The target, a ferredoxin from Bacteroidota: MLYLHRKGKLSIDIKEDMAIKITDECINCGACEPECPNNAIYDAGSAWRFSDGTNLRGIIDFGATQVDAEAVQDAVSDEYYYIVSDKCTECKGFHDEPQCAAVCPVDCCVDDEDVRETETELLEKKAWLHQEG

The starting design, a 69-residue minibinder: SARLRRLRREMRQVNQPHRRARDQLRRQLRQVRRGGTEATRATLQNQLRAFQRKFIAQIIAYLERYLRR

Computed backbone of the complex, before any changes:
């Protein structure tokens, strides 16, 4: 036990979580939208903003560039609800599990294998989205 | 499938009043920044969520009846 703490386990004991995506099984019911603590979920065809449901305002740093948190961004999908992965924290710091998946009547809110984030990264994203600390 | 696409269109039609009210409240939330506080914004956000949950419960009941057919 002490040895593991000092060496950090032989492999990093970090669970990688996957971001959540909505599949083409979505029926446009909207049940998931109000359950997202970051307002990452939007109905088909709706434009989105970083500032929606967050404390991000004005010009923010985003990777190697800057964006206006209040600027309108193009909808990700025109056919059914969608999740903005840059606003998704998988509910870390708010709930034990993703609430969108918990409420979906057709179970179309699933892991996105192409977007992997550690719990530490997700908690840092939460702090960034809500300007904590 | 054609059945799924039809259900999506029906859901959008039934959900239209909610989407209009949501968009109006969301616009109000964006305006609060100038004269509001974070506590005021959080209160309005919670009111929006409560409104959405109430309306969506009715939509889910409709869906459950539809799926039994």
């Amino acid at each position: 036990m002490l040895y593991l703490h000092r060496k950090g386990k032989l492999s990093i004991d970090i669970k990688e979580d996957m971001a959540i995506k909505i599949t083409d099984e979505c029926i446009n019911c909207g049940a998931c939208e109000p359950e997202c603590p970051n307002n990452a979920i939007y109905d088909a065809g709706s434009a989105w903003r970083f500032s929606d449901g967050t404390n991000l305002r004005g010009i923010i740093d985003f990777g190697a560039t800057q964006v206006d948190a209040e600027a309108v961004q193009d909808a990700v999908s025109d056919e059914y609800y969608y999740i903005v992965s840059d606003k998704c924290t998988e509910c870390k710091g708010f709930h034990d599990e993703p609430q969108c998946a918990a409420v979906c009547p057709v179970d179309c809110c699933v892991d996105d294998e192409d977007v992997r984030e550690t719990e530490t990264e997700l908690l840092e994203k939460k702090a960034w989205l809500h300007q904590e600390g | 499938s054609a059945r799924l696409r039809r259900l999506r269109r029906e859901m959008r039609q039934v959900n239209q009043p909610h989407r209009r009210a949501r968009d109006q409240l969301r616009r109000q939330l964006r305006q609060v920044r100038r004269g509001g506080t974070e506590a005021t914004r959080a209160t309005l956000q919670n009111q929006l969520r409560a409104f959405q949950r109430k309306f969506i419960a009715q939509i889910i009941a409709y869906l459950e009846r539809y799926l039994r057919r």

The site combined an acidic, cysteine-containing loop (target D24 to A31), a short helical stretch (E33 to E35) and nearby residues such as D43. The binder's first helix laid L7, R8 and M11 against the loop and offered arginines to target E33 and D43, while its second helix covered target C29 to P37. All structures and binding effects here are predictions, not measurements, and may be mistaken.

The first step, H18F+Q52H, ranked far below the starting design for predicted binding. Binder H18, in the first helix, had no stable contact, whereas Q52, in the second, had hydrogen-bonded to target E33 and rested on P34. The variant had no reliable pose, so neither substitution could be singled out.

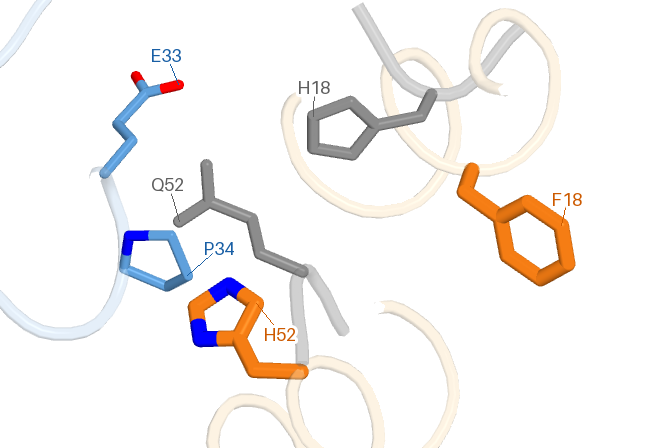
Q52H and H18F with target E33 and P34, showing old side chains in gray, new ones in orange and target residues in blue. These views use one predicted model apiece and draw its polar contacts as dashes; the text goes by what most predictions agree on, which may be fewer bonds.

With R12L+E38N+I56F, the complex was expected to be far less stable. Binder R12 had leaned on target N28, E38 had grazed N55, and I56 had covered G30 and A31. A phenyl ring may be too bulky so close to the target's backbone, but no convincing pose emerged to check that.

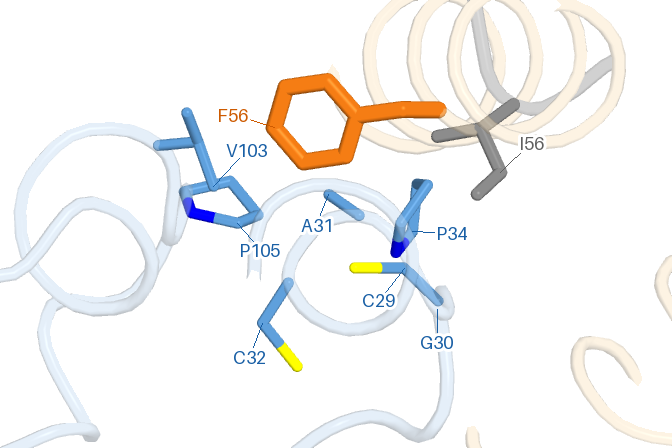
I56F, overlaid on the earlier pose, near target C29 to C32, P34, V103 and P105.

Once M11A+R12F+R49L was introduced, predicted affinity fell sharply and the pose became uncertain. Binder M11 had spanned target I27, N28 and C29, R12 had touched N28, and R49 had hydrogen-bonded to the backbone of C36 and P37. Alanine lacks methionine's reach and leucine's side chain cannot donate hydrogen bonds, so either loss could have contributed.

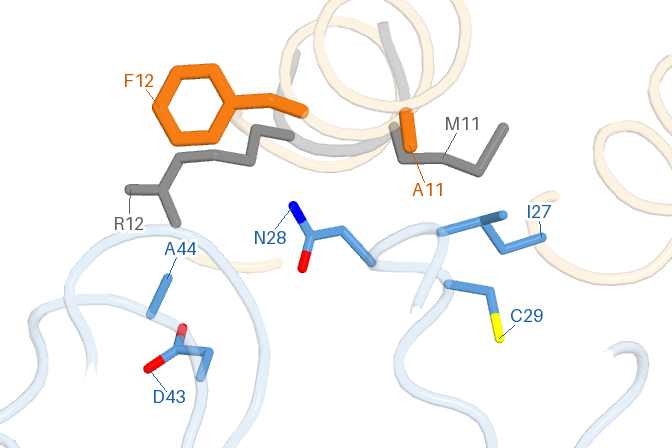
M11A and R12F with target I27, N28, C29, D43 and A44.

Q24R was classed as strongly affinity-reducing in the prediction and left no trustworthy pose. Binder Q24, in the first helix, had no lasting contact with the target, so the contacts did not explain this.

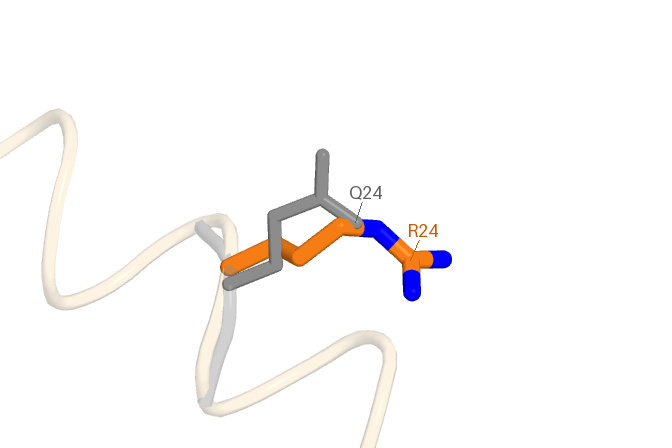
Q24R, overlaid on the earlier pose, with no target residue near enough to draw.

The binder bearing L4A+R26K+R41L was predicted to engage the target more tightly, and it became the incumbent, the design to beat. Binder A4 settled against target E25, where leucine had only brushed the loop. K26 kept the salt bridge to E33, and L41 removed a positive charge from beside target R57. A closer fit and less repulsion were both plausible causes, though neither was isolated.

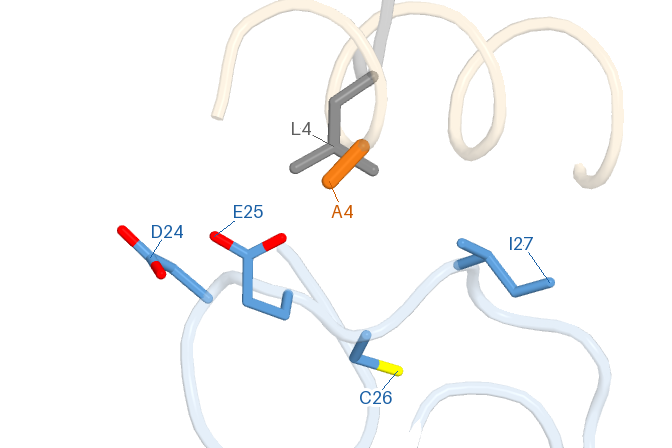
L4A beside target D24, E25, C26 and I27.

Benchmarked against this incumbent, Q52H alone ranked lower for predicted binding. The histidine left target E33 and P34 to lie on G30 and A31 and hydrogen-bond to the backbone of C29 and G30. The binder shifted, losing its R19 bridge to target D43 and its R22 bridge to E33. The new contacts, including one from binder K26 to D43, apparently did not compensate.

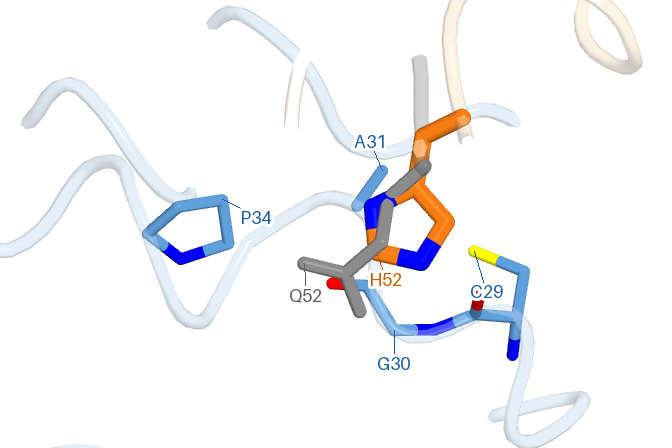
Q52H with target C29, G30, A31 and P34, the old binder overlaid on the new pose.

With I56L, the modelled complex was less stable. Binder I56 had been resting on target G30, A31 and P34, while leucine kept A31 and reached P105 instead. The two side chains are the same size, so isoleucine's branching near the backbone probably suited this patch better.

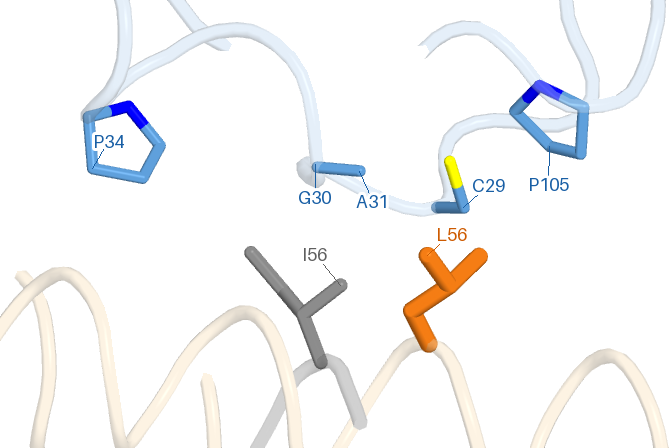
I56L among target C29, G30, A31, P34 and P105.

When R19K+R22W+Q52H went in, predicted affinity dropped steeply, with no dependable pose. Binder R19 had paired with target D43, R22 with both E33 and D43, and Q52 had hydrogen-bonded to E33. Disturbing all these partners of the acidic patch at once may have been too much.

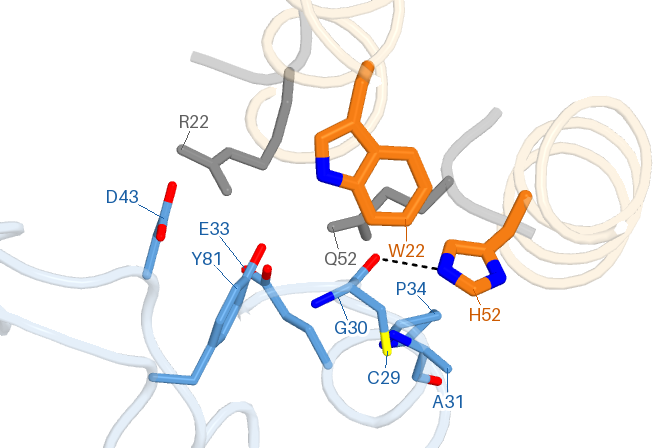
R22W and Q52H near target C29 to A31, E33, P34, D43 and Y81.

N15Q came out roughly affinity-neutral in the prediction and was not kept. Binder N15, in the first helix, had hydrogen-bonded to the backbone of target N28, but the longer glutamine only skimmed N28 and C29. As the pose shifted, binder S1 gained target D24 and K26 gained D43, perhaps offsetting the lost salt bridges of R19 and R22.

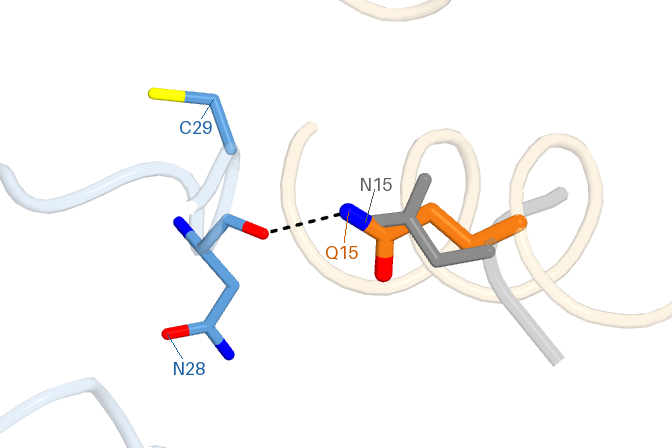
N15Q beside target N28 and C29.

The binder carrying R8V was predicted to hold the target far less tightly and found no credible pose. Its R8 had hydrogen-bonded to the backbone of target D24 and C26 while lying against C26, I27, N28 and Y80. Valine has neither that length nor those hydrogen-bond donors, which suggested that the arginine was an anchor.

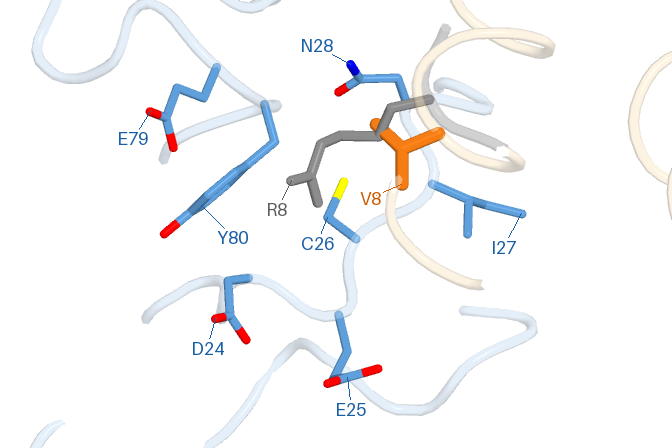
R8V, overlaid on the earlier pose, with target D24 to N28, E79 and Y80.

Set against the incumbent, N15Q+Q52H ranked higher for predicted binding and replaced it. In a shifted pose, binder Q15 hydrogen-bonded to the backbone of target C29 rather than N28. H52 lay across C29, G30 and A31 and bonded to the G30 backbone, while binder L29 picked up target P34. Neither substitution had helped alone, so they seemed to cooperate, perhaps by gripping the same loop from both helices.

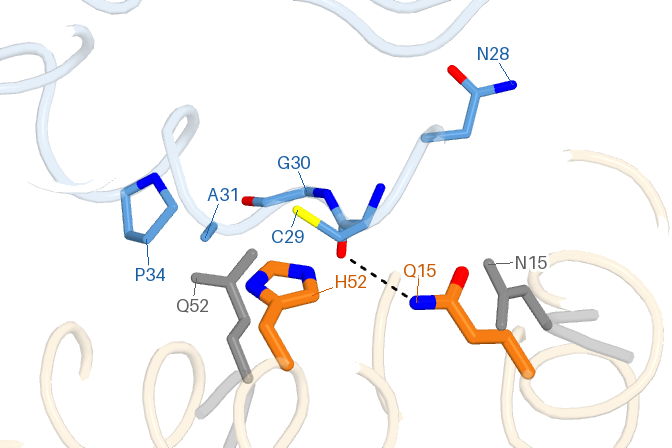
Q52H and N15Q with target N28 to A31 and P34, the old binder overlaid on the new pose.

With K26E, the complex was computed to be much less stable. Binder K26 had lain against target E33 in a salt bridge, whereas glutamate made no persistent contact and the binder moved. Arginine and lysine had both paired with E33, so repulsion between acids was the likely cause.

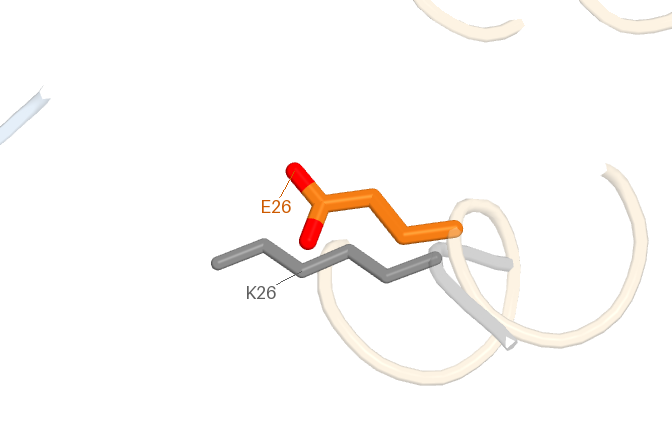
K26E, the old binder overlaid on the new pose, with no target residue near enough to draw.

With R22W introduced alone, predicted affinity rose, and the variant became the incumbent. Binder R22 gave up its salt bridge to target D43 for a ring that only lightly touched C29, G30, D43 and Y81. Elsewhere, binder M11 regained target N28, and Q15 moved its hydrogen bond to the N28 backbone. The ring's own contacts hardly explained the gain, which may have come from better seating of the first helix.

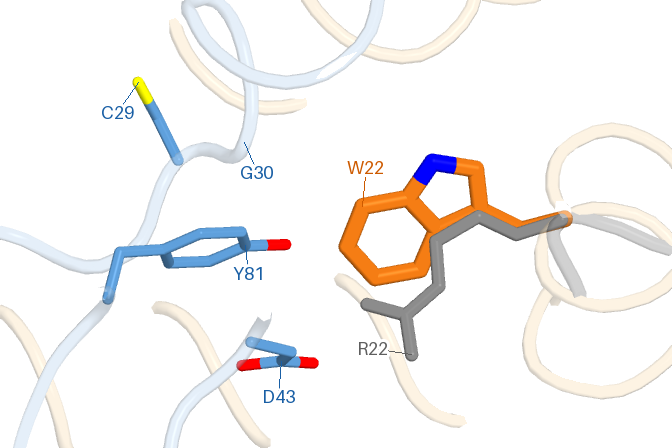
R22W near target C29, G30, D43 and Y81.

The prediction for A4L+R33Q was a large loss of affinity, with no well-defined pose. Binder A4 had sat against target E25, and R33, late in the first helix, had hydrogen-bonded to the backbone of P34 and C36 while lying on P37 and G53. Glutamine might fall short of those partners and leucine might crowd the loop, but the effects could not be separated.

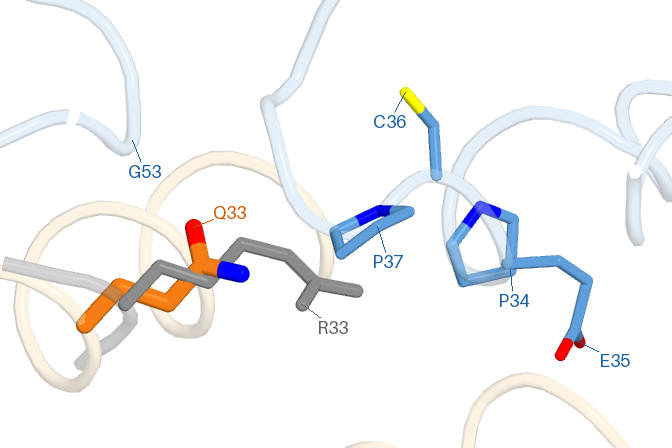
R33Q, overlaid on the earlier pose, with target P34 to P37 and G53.

The binder bearing A4L+R30A was expected to engage the target much less tightly than the incumbent. Its L4 merely grazed target D24 to I27, and A30 lost the arginine's contacts with N39 and D52. The pose shifted, and binder S1 let go of D24 and E25. Leucine at position 4 was common to this variant and the previous one, making it a suspect, although it was never tested alone.

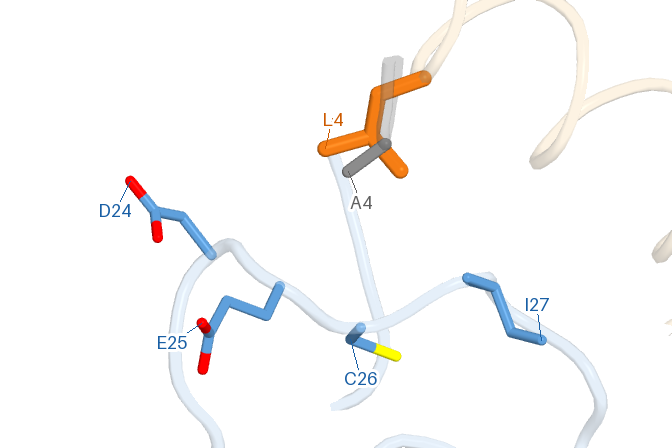
A4L beside target D24, E25, C26 and I27.

Compared with the incumbent, S1N+M11N+Q15Y ranked far lower for predicted binding and could not be placed reliably. Binder S1 had hydrogen-bonded to target D24 and E25, M11 had covered I27 to C29, and Q15 had bonded to the N28 backbone. A shorter, polar residue at 11 or a bulky ring at 15 could each have spoiled the fit to the loop.

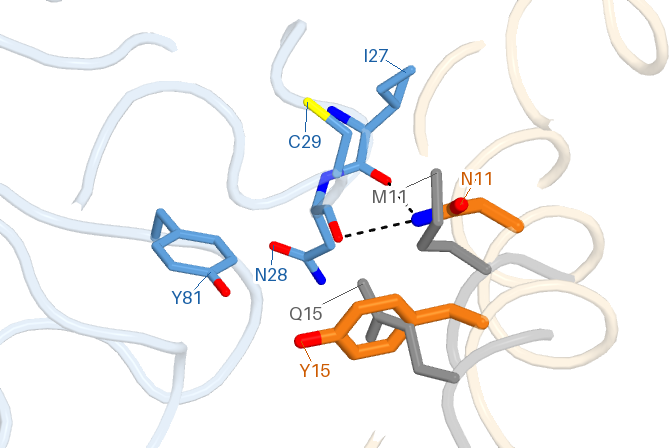
M11N and Q15Y with target I27, N28, C29 and Y81.

The best design overall was therefore the one produced by the R22W step. It carried L4A+N15Q+R22W+R26K+R41L+Q52H and ranked far above the start for predicted binding, with a confidently modelled interface.

Its sequence: SARARRLRREMRQVQQPHRRAWDQLKRQLRQVRRGGTEATLATLQNQLRAFHRKFIAQIIAYLERYLRR

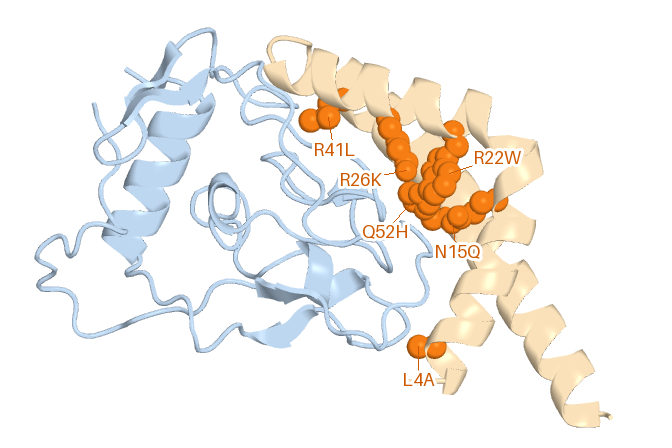
The whole final complex, with the target in pale blue, the binder in pale orange and side chains that differ from the start as orange spheres.

The predictions favored a binder that held the target's D24 to A31 loop through backbone hydrogen bonds and close packing. That meant arginine at binder position 8, glutamine at 15 together with histidine at 52, and isoleucine rather than leucine at 56. Nonpolar L7 and M11 covered target I27, and a small residue at 4 appeared to suit E25, though these preferences were not isolated.

Around target E33 and D43, the predictions favored a positive charge at binder position 26, supported by R19, while position 22 did better as tryptophan in the design carrying Q15 and H52. Binder R30 and R33 extended the interface toward target N39, P37 and G53, and a neutral residue at 41 may have eased repulsion from R57. The clearest things to avoid were an acid at 26, a short nonpolar side chain at 8, histidine at 52 without its partner at 15, and, for reasons the contacts did not reveal, arginine at 24.